# Side-chain swaps in a minibinder against a NifU N-terminal domain protein

The starting design was a 69-residue minibinder that laid its first helix across the target, with support from its second. The target was the NIF system FeS cluster assembly NifU N-terminal domain-containing protein from Bacillaceae.

Target sequence: MFNDTICEHFMNPRNIGELENPDYVVEIGNPICGDTVHMFLKVQERKITDVSYRAYGCSTSIATASIVSEVIKGKTFDDLKLITRDEVTEWLDELEPAQYHCIDIGLSILKQCSSPTQKSLKKKDFLVEGEGASQ

Starting design: PSKYQREVFEAKYVFGRRIIKVNMALRKAAREGGMSKAEARRRFDAFEAENSREFQEYLQSPEFKAKIQ

Modelled complex:
Amino acid sequence: MFNDTICEHFMNPRNIGELENPDYVVEIGNPICGDTVHMFLKVQERKITDVSYRAYGCSTSIATASIVSEVIKGKTFDDLKLITRDEVTEWLDELEPAQYHCIDIGLSILKQCSSPTQKSLKKKDFLVEGEGASQ
Amino acid sequence: PSKYQREVFEAKYVFGRRIIKVNMALRKAAREGGMSKAEARRRFDAFEAENSREFQEYLQSPEFKAKIQ
Repeated sequence: MFNDTICEHFMNPRNIGELENPDYVVEIGNPICGDTVHMFLKVQERKITDVSYRAYGCSTSIATASIVSEVIKGKTFDDLKLITRDEVTEWLDELEPAQYHCIDIGLSILKQCSSPTQKSLKKKDFLVEGEGASQ
Repeated sequence: PSKYQREVFEAKYVFGRRIIKVNMALRKAAREGGMSKAEARRRFDAFEAENSREFQEYLQSPEFKAKIQ
């Protein structure tokens, strides 16, 4: 059964949706289990200023993405790297053993959002090759 | 995301809301003494299993297939 924190964030997900012009689109997924999260980030002056997401998974995956989306807003990429498994575990409250994979989803979201150059950089992809003027 | 992923997400959310509503009702009944915790767990597990079967059937339904064309 799900705790009150998971129920709240599933029924009232924070930041759900897609940003119109994200600086980064980050995909977090496990091909074996099929859960997938897409994070849409805007960044200004090395800080994440706007966050949205789509989550394709169980109730715990949706609730985890909601919780993490609130946590990362206003943080730098380096701030995300300092977040521990114990902190993520605490945010998710009391979990049953069948739900423990959502801790790993939370950590994967943090890891991928801390290094968003993976696959879905729109403007940064063009700038990586020497700060071109074309945008 | 693909149209398929968006429609699967919407379906998961609909079927997930059914699970969470039942979960909240069973937790409330157990807290208020109208049901034992063991009975609430049994009822939750039975509902979750049936809901999962219904979700998989929906993904194979003509209704879902029409949405992802």

The binder's first helix ran from target Y56 and G57, met by F9 and K12, across a hydrophobic patch of target F2, C7, F10 and M11, with binder I20 at its centre. Further along, binder R27 formed a salt bridge with target D4. From the second helix, R41 and F44 covered the target's N-terminus.

All structures and outcomes here were computed, with each effect judged by how a structure prediction model rated the interface and nothing measured in a lab. Each variant was compared with the parent sequence, meaning the best design up to that point.

## 1. K12H and R17W

Swapping K12H and R17W together in the first helix was predicted to weaken binding. Histidine still met target G57, and tryptophan lay against target F10 and M11 as arginine had. The pose shifted, however: binder K21 left target M11, and binder M24 moved from target C7 to M11. Neither swap could be blamed alone, and neither was kept.

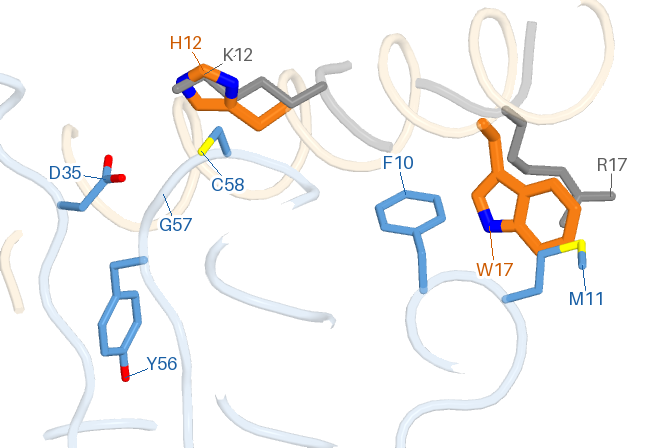
R17W and K12H, with old side chains in gray, new ones in orange and target residues, including F10, M11 and G57, in blue. Dashes in these pictures mark polar contacts in a single prediction; the discussion ignores those that don't recur across predictions.

## 2. R17M

R17M alone scored above the parent sequence. Methionine retained arginine's contacts with target F10 and M11, while the pose shifted and binder K21 lost touch with target M11. A flexible, uncharged side chain probably suited this greasy surface better than a charged one. The swap was carried forward.

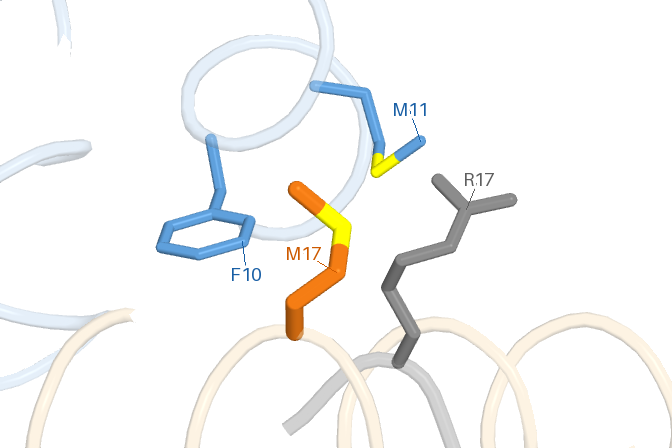
R17M beside target F10 and M11.

## 3. F9Y

With F9Y, predicted binding was essentially unchanged. The first-helix ring stayed against target Y56, and its contact with target G34 became a backbone hydrogen bond. That bond may only have repaid the cost of taking the hydroxyl out of water. The parent sequence kept F9.

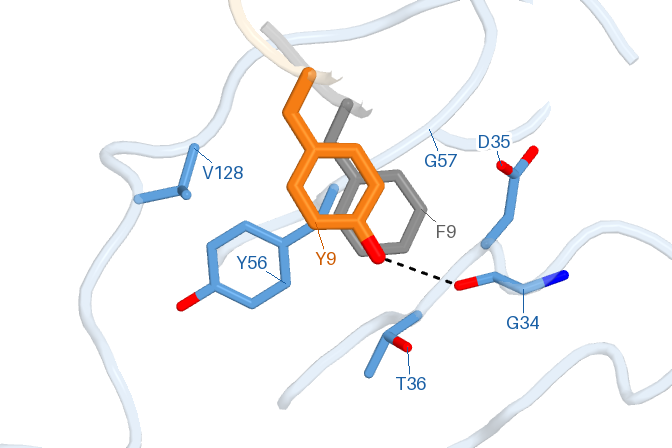
F9Y with target G34, Y56, G57 and their neighbours.

## 4. Y13N

The Y13N variant was a poorer predicted binder. Tyrosine had reached from the first helix to target F10, I62 and A133, whereas asparagine only grazed I62. The short polar side chain presumably left too much hydrophobic surface uncovered, and Y13 stayed.

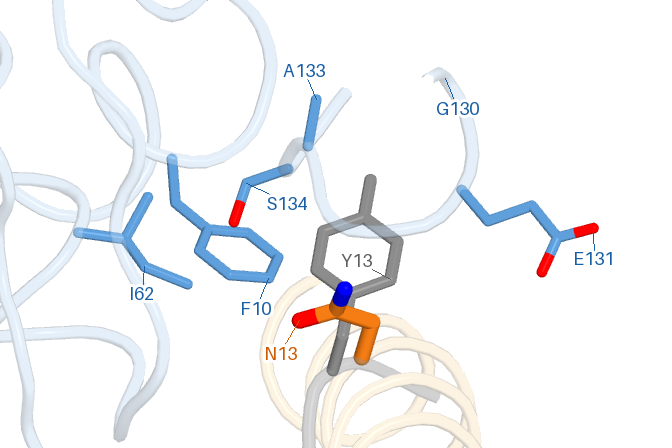
Y13N among target residues including F10, I62 and A133.

## 5. K12Q and R27M

The first-helix pair K12Q and R27M was predicted to strengthen binding. Glutamine remained against target G57 but gave up lysine's salt bridge with target D35 and hydrogen bond to the target C33 backbone. Arginine had touched target N3 and paired with D4, while methionine merely brushed target residues M1 to D4. Binder Y13 also lost target I62.

These losses did not explain the gain, although exposed salt bridges often contribute little because water competes for both charges. Both swaps entered the parent sequence.

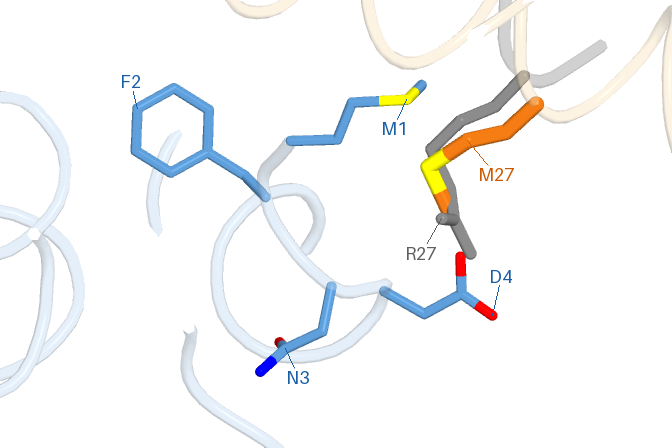
R27M alongside target M1, F2, N3 and D4.

## 6. P1M

P1M, at the binder's N-terminus, improved predicted binding. Proline had made no lasting contact, but methionine settled against target Y56. Its longer nonpolar side chain likely extended the cover that binder F9 already gave this ring. The swap was retained.

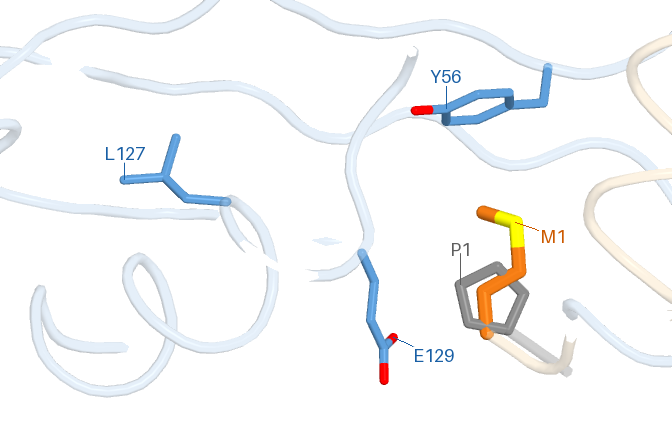
Binder P1M with target Y56, L127 and E129.

## 7. Q12R and M27K

The variant combining Q12R and M27K scored far below the parent sequence. Arginine kept target G57 and added a salt bridge with D35. Where methionine had made only glancing contact, lysine leaned on target M1, hydrogen-bonded to the F2 backbone and paired with D4. Binder Y13 regained target I62, while binder R31 lost its own salt bridge to target D4.

The added charges may have cost more to desolvate than their bonds returned, and lysine may have competed with binder R31. Both swaps were dropped.

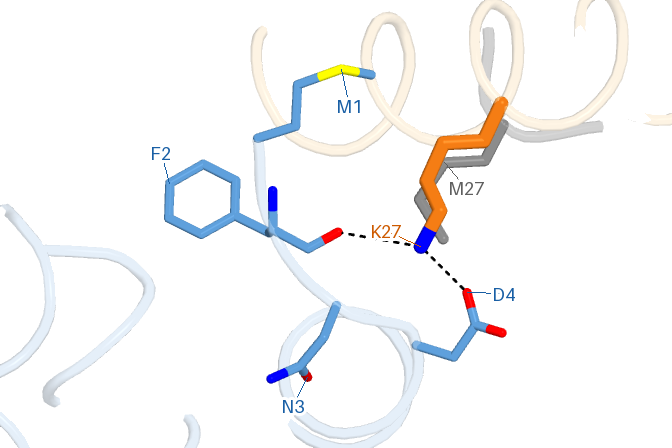
M27K next to target residues M1 through D4.

## 8. F44R

F44R was predicted to diminish binding sharply. Phenylalanine had rested on target M1 and F2 from the second helix. With arginine there, the model could not place the binder reliably, so no new contacts could be read. A charge in this hydrophobic contact was a plausible cause, and F44 remained.

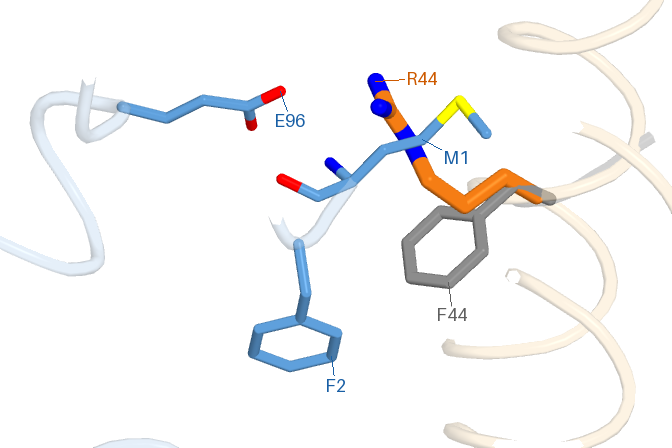
F44R, with the variant laid onto the parent sequence's pose, near target M1, F2 and E96.

## 9. Q12R

On its own, Q12R reduced predicted binding. Arginine touched target G57, as glutamine had, and again bridged to target D35, so this charge pair apparently did not pay for itself. The drop was smaller than in variant 7, suggesting that M27K had added a penalty there. Q12 was kept.

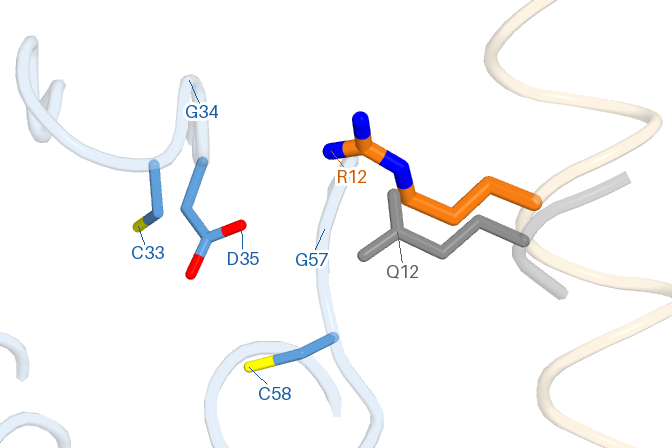
Q12R with target C33, G34, D35, G57 and C58.

## 10. M1S and I20M

Together, binder swaps M1S and I20M gave a poorer predicted binder. Serine let go of target Y56. Methionine at position 20 preserved isoleucine's contacts with target F2, C7, F10 and M11 but missed S59. Nearby, binder Y13 gained target I62 and a hydrogen bond to the target F10 backbone, and binder N23 traded target M1 for C7.

Losing the Y56 contact could have reversed the benefit of variant 6, but the swaps were not separated. Neither was adopted.

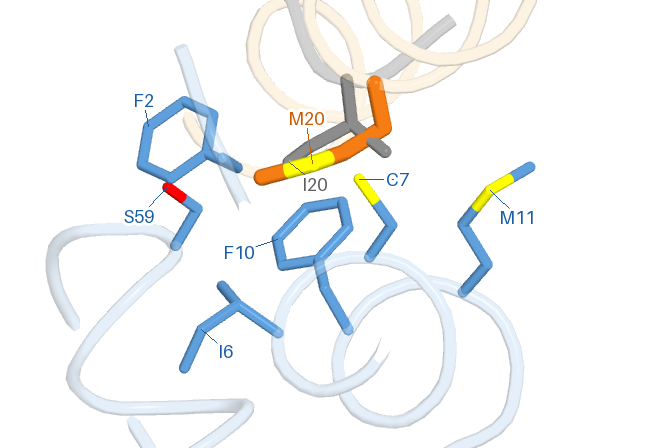
I20M amid target residues including F2, C7, F10, M11 and S59.

## 11. R6Y and Y13W

R6Y with Y13W, both in the first helix, was predicted to weaken binding greatly. Tyrosine reached target V128, where arginine had had no stable partner, and tryptophan maintained position 13's contact with target F10. The larger ring may have fitted awkwardly, but the contacts did not account for so large a drop. The pair was discarded.

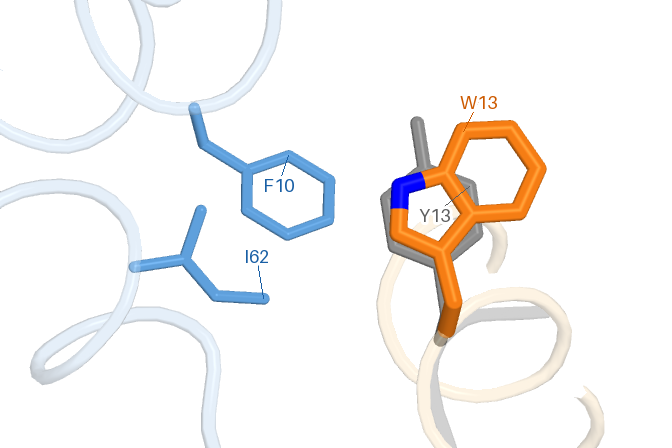
Y13W beside target F10 and I62.

## 12. M24W

M24W scored far below the parent sequence. Like methionine, tryptophan lay on target C7 and M11, and binder K21 regained target M11. No lost contact explained the result. Possibly the rigid indole was too bulky where the binder's first helix met the target helix. M24 stayed.

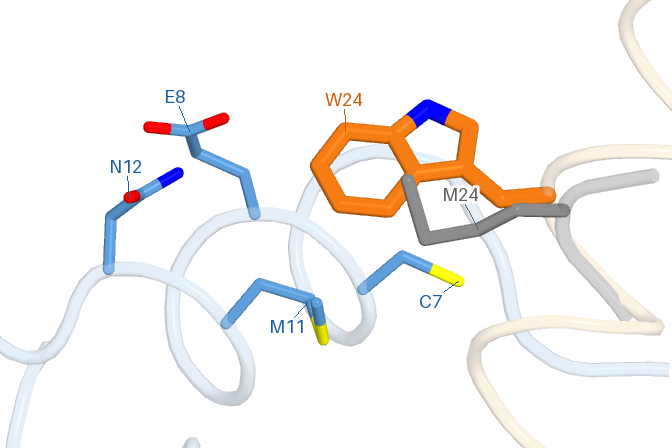
M24W facing target C7, E8, M11 and N12.

## 13. M1K and Y13F

Predicted binding was reduced when binder swaps M1K and Y13F were combined. Lysine failed to hold target Y56, while phenylalanine met target F10 just as tyrosine had. This again pointed to the value of the binder's terminal methionine, although a cost from removing the tyrosine hydroxyl could not be excluded. The parent sequence stood.

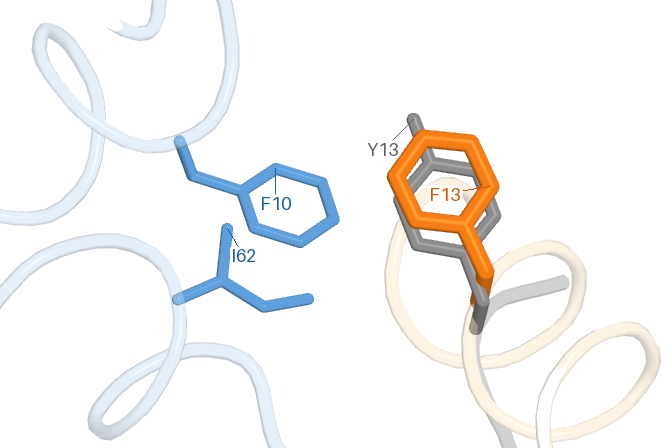
Y13F with target F10 and I62.

## 14. Q12L

Q12L was predicted to diminish binding. Leucine kept glutamine's contact with target G57 and added C58, yet the extra contact brought no benefit. With backbone groups and target D35 nearby, this loop site may have preferred a neutral polar side chain, consistent with the arginine result. Glutamine was retained.

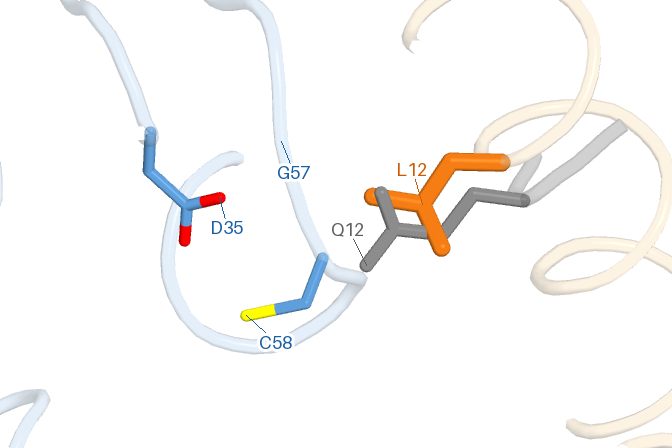
Q12L near target D35, G57 and C58.

## 15. F9D

F9D produced a much poorer predicted binder. Phenylalanine had spanned target G34, Y56 and G57, but aspartate reached only Y56, and binder M24 lost target M11. A small charged group was probably a poor substitute for a broad ring, especially near acidic target D35. The swap was not kept.

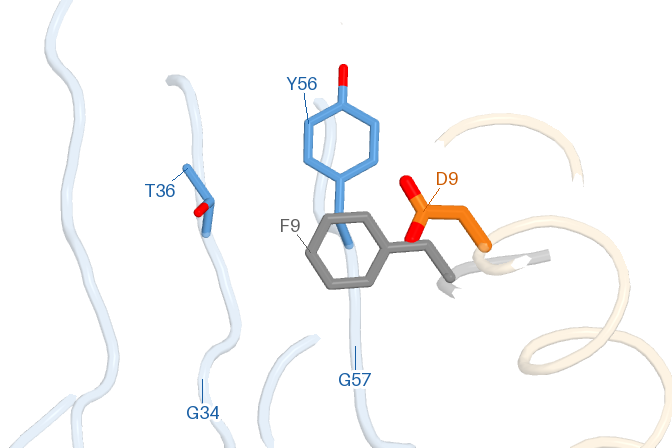
F9D with target G34, T36, Y56 and G57.

## 16. R41Y

With R41Y in the second helix, predicted binding was greatly reduced. Tyrosine still touched target M1, and it contacted and hydrogen-bonded to target E96, but arginine's salt bridge to that residue was gone. This charge pair seemed to matter, though the ring's shape could also have contributed. R41 remained.

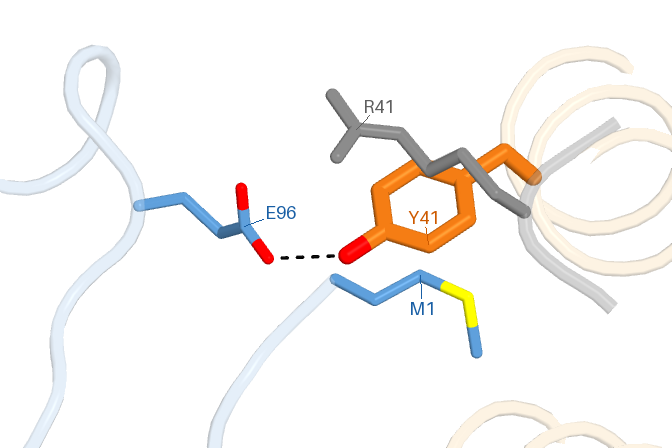
R41Y beside target M1 and E96.

## 17. F9L

The F9L variant scored far below the parent sequence. Leucine held target Y56 but lost G34 and G57, while binder Y13 picked up target I62. Since tyrosine had been tolerated and aspartate had not, position 9 appeared to need the reach and flat face of an aromatic ring, beyond simple hydrophobicity. F9 stayed.

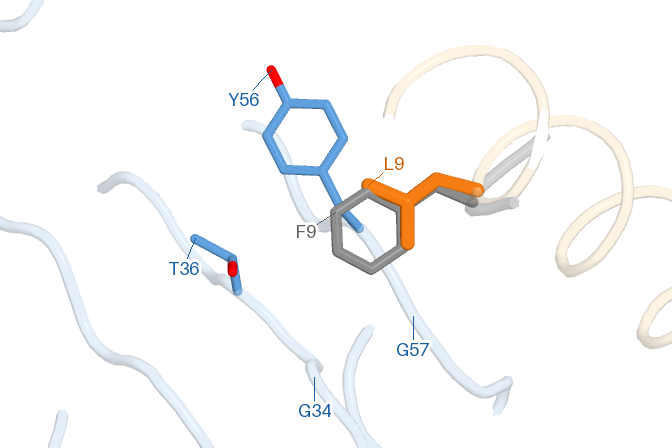
F9L among target G34, T36, Y56 and G57.

## 18. M1R and M27F

Binder swaps M1R and M27F together were predicted to weaken binding severely. Beforehand, binder M1 had rested on target Y56, and binder M27 had skimmed target M1, F2 and D4. The variant yielded no trustworthy placement, so neither its contacts nor each swap's share of the loss could be established. Both were set aside.

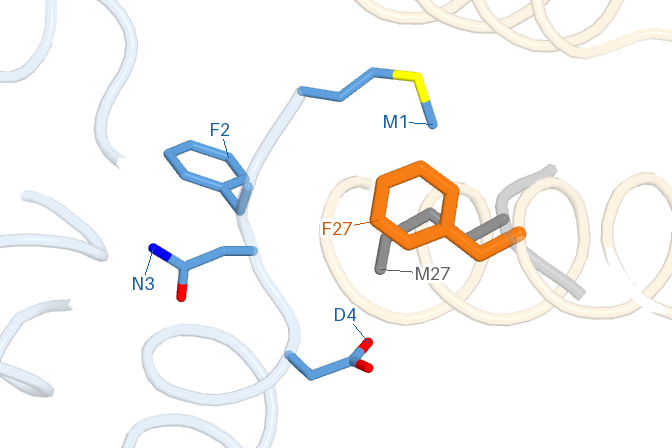
M27F with target M1, F2, N3 and D4.

## The resulting design

The best design was variant 6, which carried P1M, K12Q, R17M and R27M. It scored far above the starting design, and its interface was predicted with confidence.

Final design: MSKYQREVFEAQYVFGMRIIKVNMALMKAAREGGMSKAEARRRFDAFEAENSREFQEYLQSPEFKAKIQ

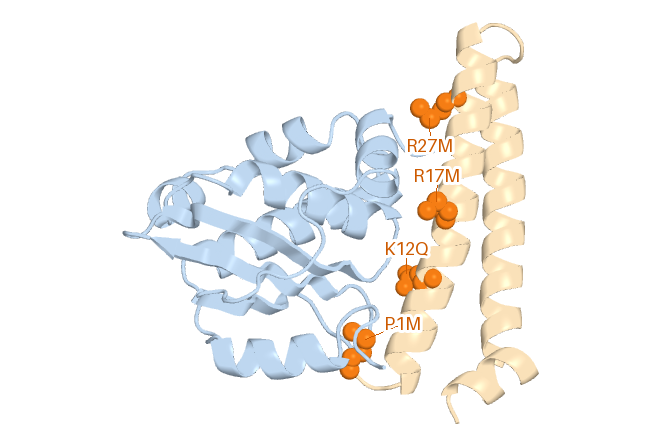
The whole final complex, with the target in pale blue, the binder in pale orange and side chains that differ from the start as orange spheres.

## What the target wanted from a binder

The predictions favored nonpolar cover over target F2, C7, F10 and M11, supplied by binder Y13, M17, I19, I20 and M24. Methionine was preferred to arginine at position 17 and to tryptophan at 24, and tyrosine to asparagine at 13. Every variant that put tryptophan on this face scored lower, though only M24W tested it alone.

Around target Y56 and G57, they favored phenylalanine or tyrosine at binder position 9, methionine at 1 and neutral, polar glutamine at 12. At the target's N-terminus, they favored hydrophobic binder F44 and the charge of binder R41 paired with target E96. Binder N23 bonded to the target F2 backbone and binder R31 paired with target D4, but neither was varied.

The predictions argued against removing the ring at binder position 9, placing a charge at 44, or adding positive charges at 12 and probably 27, even where these formed salt bridges with the target.